The target is a DNA-binding transcriptional regulator of the ArsR family, from Actinomycetes.

Target sequence: MHVFEVLGDPVRRRILELLADGEQTSGDLTAVIRGEFGISQPAVSQHLRVLRENGFARVHPEGARRLYAVDEQGLREVDEWLEGFRRHAKWQPRTP

Starting minibinder: GGKEIAEKYRELVAGHNKKLKEFLKKAKAGEATEKDEEDAINLLYDMSEDLSAYLRVIMALARQ

Predicted starting complex, target first:
């Protein structure tokens, strides 16, 4: 349920798509997301924190700047969890 | 290419989230039927398939 809430948010999904194209600062992400969704800078920062805390994004320093990137290991772990969930959720198969 | 595919899956996931929220409101209100619960399980299955496809597209894009 928590993964469905985190990745169910359209703003967070869009942030992941931007990061898939390349590493970016929070400032660059904020500019794009504010233009597309009209939310505040603190709201974008909160979305980034949620993504980082749940293992979908990572951040590393580059000089005085912080670059965000997709956390491929975290995404893979979630994908594996979802596959296991599907195995249990469809234990009693239905007609196709 | 890849960005268009990701957009398509983003829209599918958004639709599933709306249905899940509607079920949760019923369940909290004590109005969820046995059929509502079965439908929610099937919805979660469908959501997990869509999310897996979406995540795999994101990981593929990130590797380029």

Every structure and effect described here comes from comparing computed predictions, not from measurement.

Q: In the binder's first helix, N17 hydrogen-bonds to the backbone of target G8. What does N17S do?

A: Computed binding goes up, and this variant becomes the current lead. Serine rests against G8 without the hydrogen bond. A shorter side chain may fit comfortably so near the target's backbone, but the contacts do not clearly explain the gain.

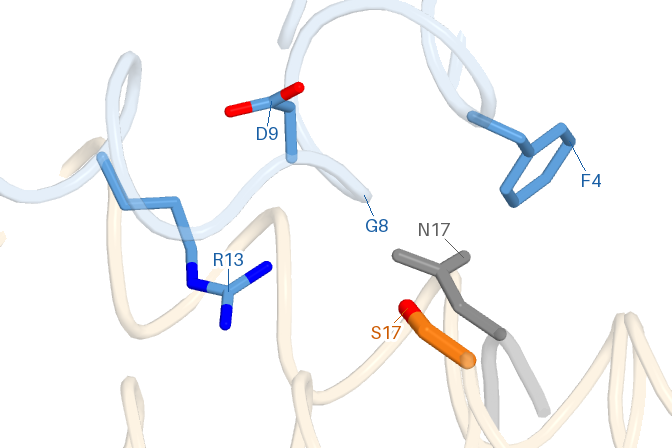
N17S beside target F4, G8, D9 and R13, with the old side chain in gray, the new one in orange and target residues in blue. Here and below, any dashes link polar atoms that lie close in one sampled model; a bond that most other predictions lack is treated as absent in the text.

Q: Binder N42, in the second helix, only grazes target R94. How does N42K fare?

A: It is predicted to be neutral, so the current lead stays. Lysine finds no lasting partner on the target, and giving up such a faint contact seems to cost little.

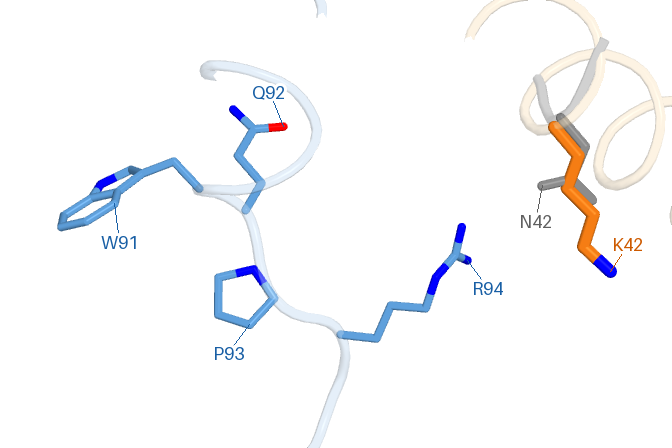
N42K with target W91, Q92, P93 and R94.

Q: L55, in the binder's second helix, nestles among target L7, F56, L75 and V78. What happens with L55D?

A: The substitution is expected to reduce affinity sharply and is dropped. The model can no longer place the binder with confidence, so there are no new contacts to trust. The likely problem is that aspartate brings a charge into a hydrophobic pocket, where it would have to shed water with little compensation.

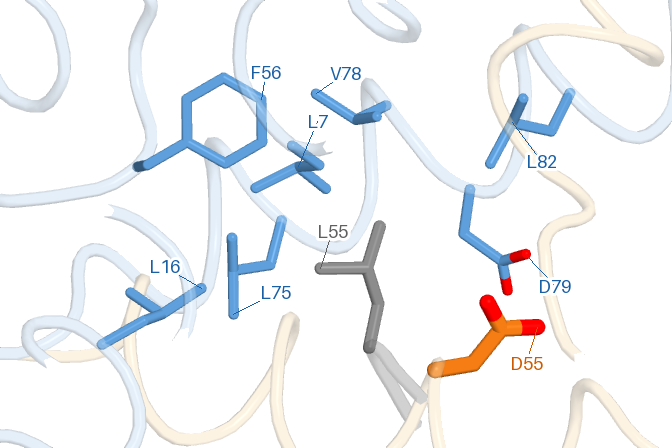
L55D, overlaid on the current lead's pose, with target L7, L16, F56, L75, V78, D79 and L82.

Q: On the same helix, binder Y45 lies against target R86. What about a larger aromatic ring, Y45W?

A: By the model, this variant is less likely to bind, and tyrosine stays. Tryptophan keeps the R86 contact and reaches target K90, while binder M59 and R63 settle against target E72. These additions do not explain the decline, and they show that touching more of the target need not improve a prediction.

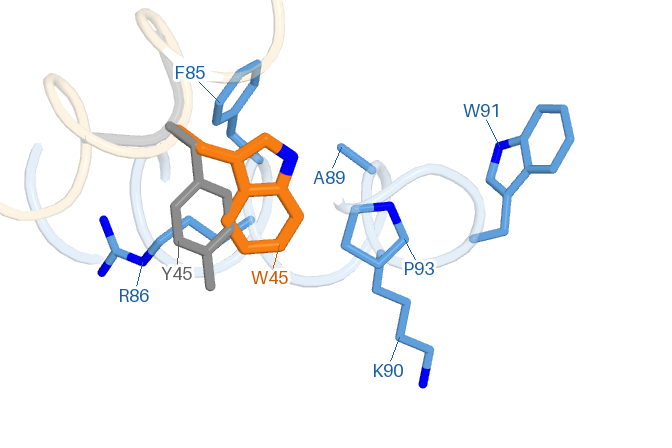
Y45W with target F85, R86, A89, K90, W91 and P93.

Q: The next binder residue, D46, has no consistent contact with the target. Does D46L matter?

A: It is predicted to be strongly deleterious and is not kept. Leucine does not engage the target either, so the contacts offer no explanation. One possibility is that trading a charge for a greasy side chain disturbs the binder itself.

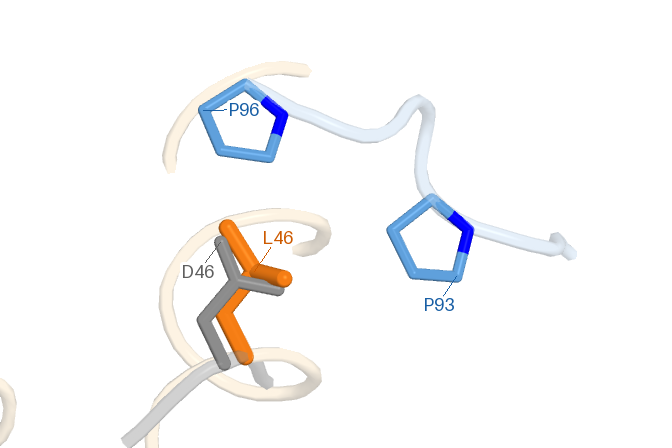
D46L with target P93 and P96.

Q: Binder S48, in the second helix, sits against target F4, F85 and R86, and hydrogen-bonds to R86 through both backbone and side chain. What is the effect of S48M?

A: Computed binding goes down steeply, so serine remains. No reliable arrangement of the complex emerges. Methionine lacks the hydroxyl and is much longer, so it probably both forfeits a hydrogen bond and crowds a spot where the two proteins come close.

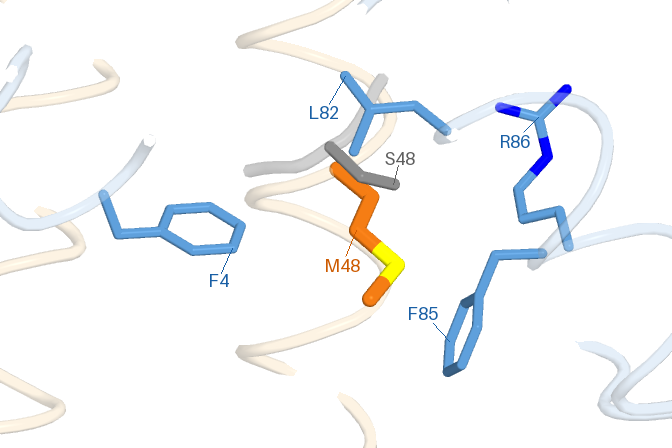
S48M with target F4, L82, F85 and R86.

Q: Earlier in that binder helix, I41 and L43 have no stable target contacts, and N42 brushes target R94. What comes of I41A+N42K+L43N?

A: The combination is expected to enhance affinity greatly, and all three substitutions join N17S in the current lead. K42 now lies against target W91, A41 lightly touches the same residue, and N43 has no regular partner. Elsewhere, binder S17 gains a hydrogen bond to the backbone of target G8, and binder M59 and R63 lean on target E72.

Lysine's long chain and positive charge suit a tryptophan ring, so engaging W91 plausibly helps. Yet N42K alone is predicted to be neutral. The gain appears to need one or both neighboring changes, and no single substitution can take the credit.

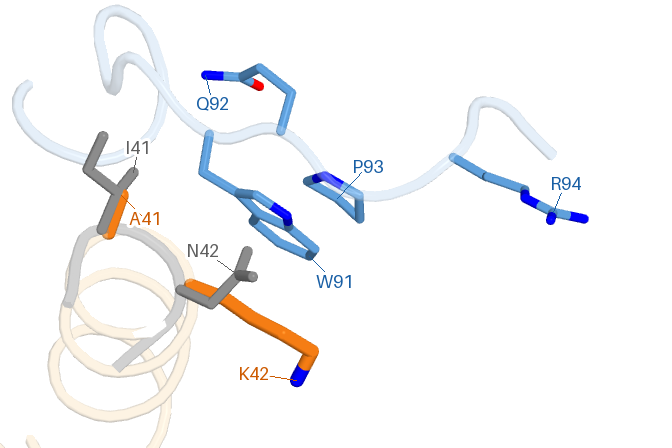
N42K and I41A with target W91, Q92, P93 and R94.

Q: In the binder's first helix, R10 forms a salt bridge with target E17 and V13 touches target R13. In its second, S52 hydrogen-bonds to target D79 and R86. How does R10L+V13M+S52A compare?

A: The model finds it far less likely to bind, and the current lead stands. L10 meets target R13, M13 only skims target L7 and R13, and A52 makes faint contact with target D79, L82 and R86. Binder S17 also loses target G8, and binder Y45 loses target A89. Alanine cannot make serine's hydrogen bonds, which makes S52A a reasonable suspect, though this variant does not isolate it.

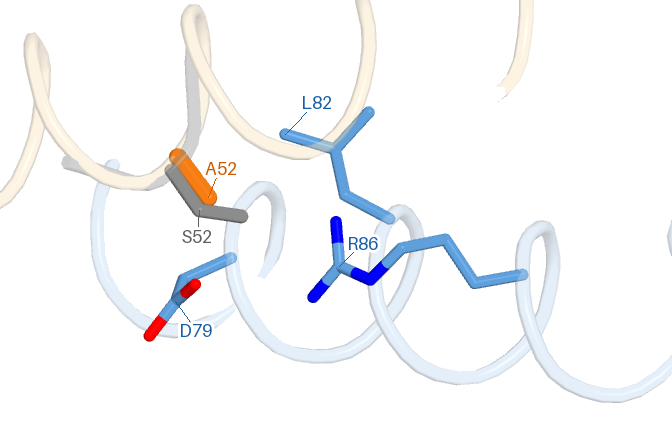
S52A with target D79, L82 and R86.

Q: Binder S17 touches target G8 and hydrogen-bonds to its backbone. In the binder's second helix, M47 rests on target F4, while R63 forms a salt bridge with target E72 near the like charge of target R76. What does S17N+M47Y+R63S do?

A: Computed binding is essentially unchanged, and none of the three is carried forward. N17 makes the same G8 contacts as serine, and Y47 stays on F4 while adding a hydrogen bond to its backbone. S63 hardly reaches E72, and binder M59 loses that contact. The substitutions may each matter little in this setting, or their effects may cancel.

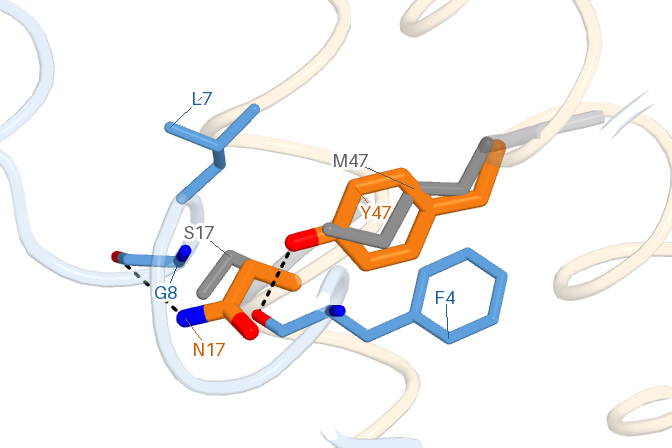
M47Y and S17N with target F4, L7 and G8.

Q: What about R63S alone, replacing the partner of target E72 near the binder's C-terminus?

A: The prediction is neutral, and the current lead keeps its arginine. Serine gives up the salt bridge and retains only a glancing contact with E72. An ion pair at the end of a helix may be worth little, especially if repulsion from target R76 offsets it.

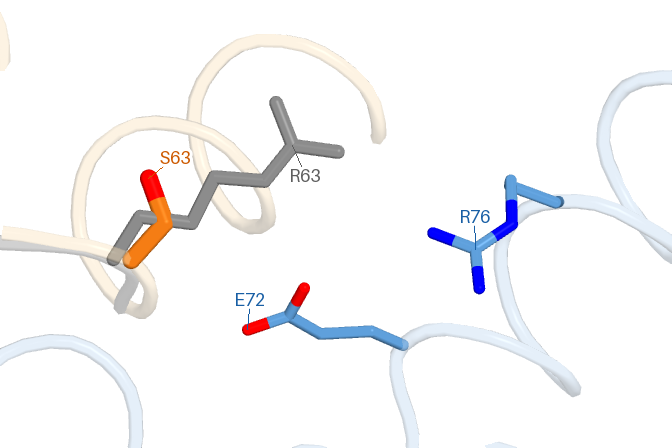
R63S with target E72 and R76.

Q: And how does R63A fare, with a methyl group in place of that same salt-bridging side chain?

A: Affinity is expected to stay about the same, so the substitution is not adopted. Alanine just brushes target E72, and binder M59 slips away from that residue. With arginine, serine and alanine performing alike, position 63 seems to contribute little.

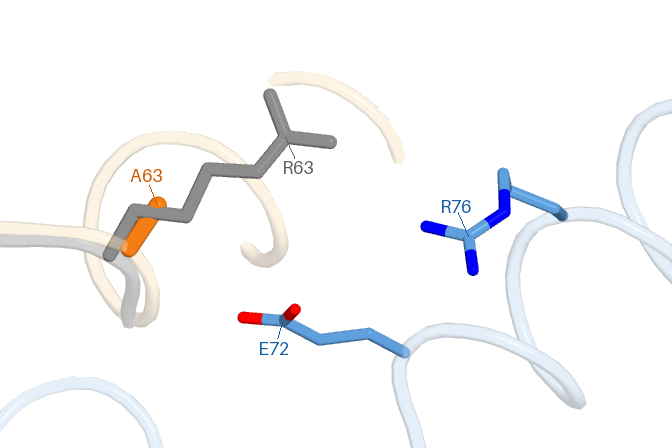
R63A with target E72 and R76.

Q: In the binder's first helix, L20 contacts target M1 and K21 grazes target G8, while binder L55 occupies the pocket of target L7, F56, L75 and V78. What follows from L20F+K21R+L55H?

A: This variant is predicted to be highly deleterious and is set aside. The binder's placement is too uncertain to read contacts from. Histidine is more polar than leucine and differently shaped, so a poor fit in the pocket would agree with L55D, although the other two substitutions may contribute.

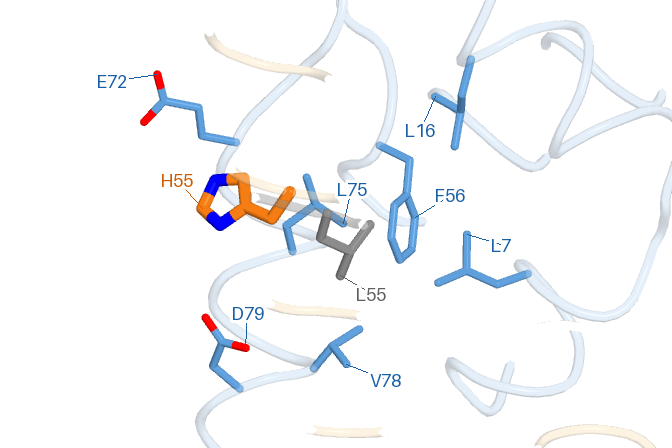
L55H with target L7, L16, F56, E72, L75, V78 and D79.

Q: In the current lead, binder Y45 lies against target R86 and the target loop residues A89, W91 and P93. What does Y45Q change?

A: Computed binding goes down, and tyrosine is retained. Glutamine holds on to R86 alone, and binder K42 loses its contact with W91. The tyrosine ring probably gives the loop a surface to settle on. Since tryptophan also fares worse, in an earlier lead, the particular size and shape of the ring seem to matter.

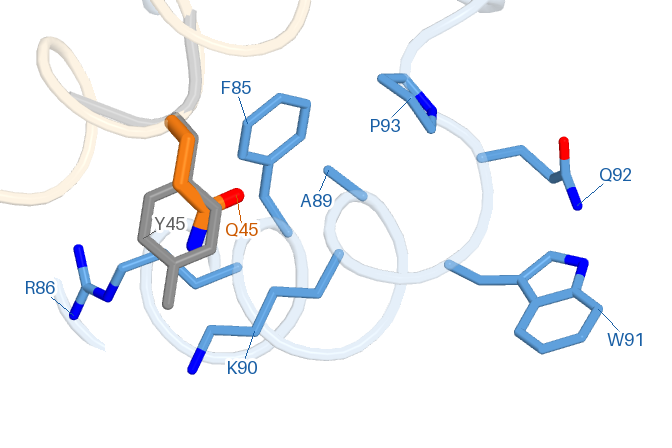
Y45Q with target F85, R86, A89, K90, W91, Q92 and P93.

Q: Binder K21 makes only a light contact with target G8. What is the result of K21Q?

A: By the model, the variant is about as likely to bind as the current lead, which stays in place. Glutamine has no persistent contact with the target, suggesting that this position lies at the fringe of the interface.

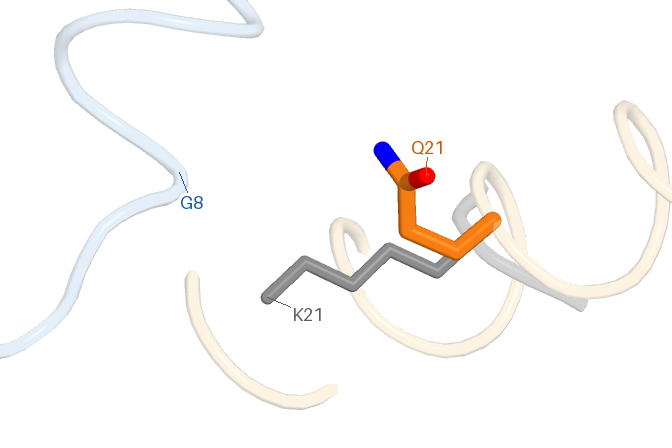
K21Q with target G8.

Q: Binder V13 sits against target R13, binder K21 skims target G8, and binder M47 rests on target F4. How does V13F+K21R+M47Y do?

A: It is expected to reduce affinity and is not taken forward. F13 and Y47 keep their predecessors' partners, R21 has no steady one, and binder A41 sits more firmly on target W91. Meanwhile, the salt bridges from binder K3 to target D21 and from binder R10 to target E17 disappear. A bulky residue at position 13 might shift the first helix, which would also fit the variant containing V13M, but neither tests that position alone.

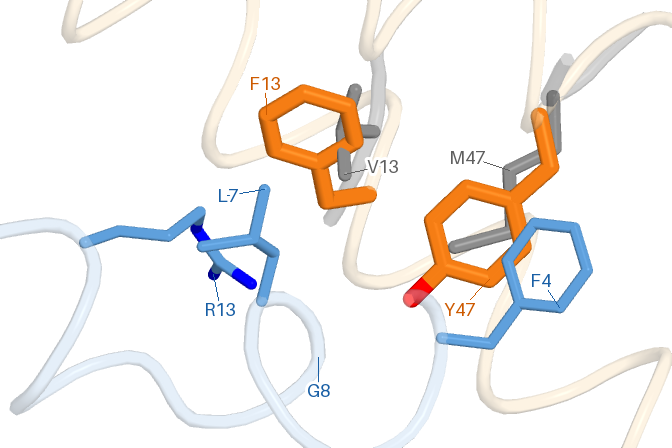
M47Y and V13F with target F4, L7, G8 and R13.

Q: Binder R10 lies along target E17 and pairs with its charge. What happens with R10S?

A: The substitution is predicted to be beneficial and enters the current lead. Serine gives up E17 and hydrogen-bonds to target R13 through both its backbone and its side chain. A small polar residue may suit this spot because it can bond to R13 without bringing another positive charge near it. The E17 salt bridge appears dispensable.

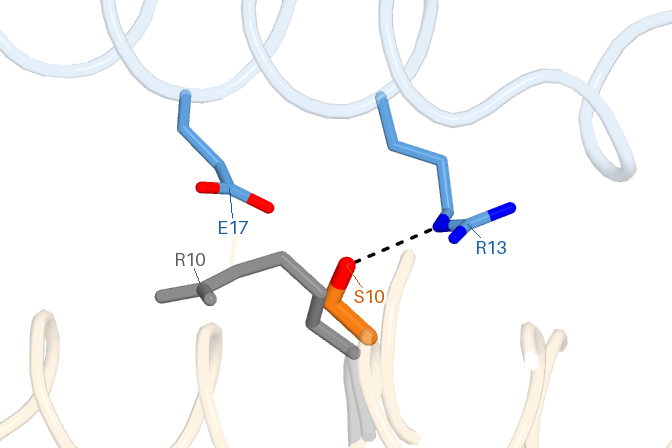
R10S with target R13 and E17.

The best design overall carries R10S+N17S+I41A+N42K+L43N. By the model, it is far more likely to bind than the starting design, and its interface is predicted with confidence.

Final sequence: GGKEIAEKYSELVAGHSKKLKEFLKKAKAGEATEKDEEDAAKNLYDMSEDLSAYLRVIMALARQ

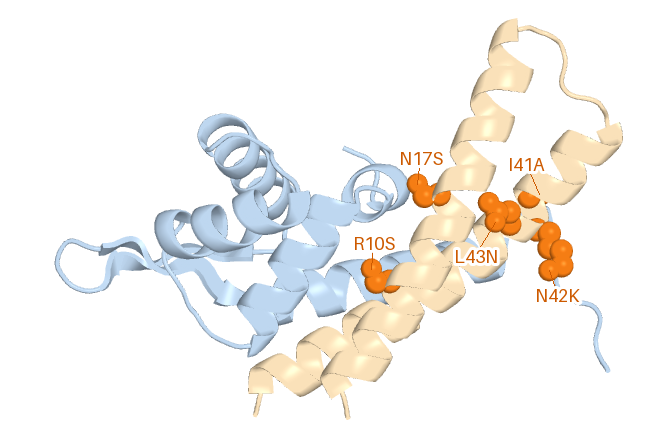
The final complex, with the target in pale blue, the binder in pale orange and the side chains that differ from the start as orange spheres.

The predictions favor a binder whose second helix lays hydrophobic side chains across this target. Leucine suits binder position 55, in the pocket of target L7, F56, L75 and V78. Binder L44, M47 and L51 cover target F4, binder I58 and M59 meet target L75, and binder Y54 hydrogen-bonds to target R13 and E17, although none of these is varied alone. Tyrosine is preferred at binder position 45, beside the target's W91 loop, and binder A41, K42 and N43 are favored as a group.

Small polar side chains complete the modelled interface: serine at binder position 48 for target R86, at 10 for target R13, and probably at 52 for target D79 and R86. Serine also suits position 17, by target G8, though its edge over asparagine may depend on context. Binder position 63 tolerates serine or alanine, and 21 tolerates glutamine.

The predictions argue against charge, and probably polarity in general, at binder position 55, a long side chain at 48, tryptophan or glutamine at 45, and possibly extra bulk at 13. They also disfavor leucine in place of binder D46, even though that residue has no steady partner on the target.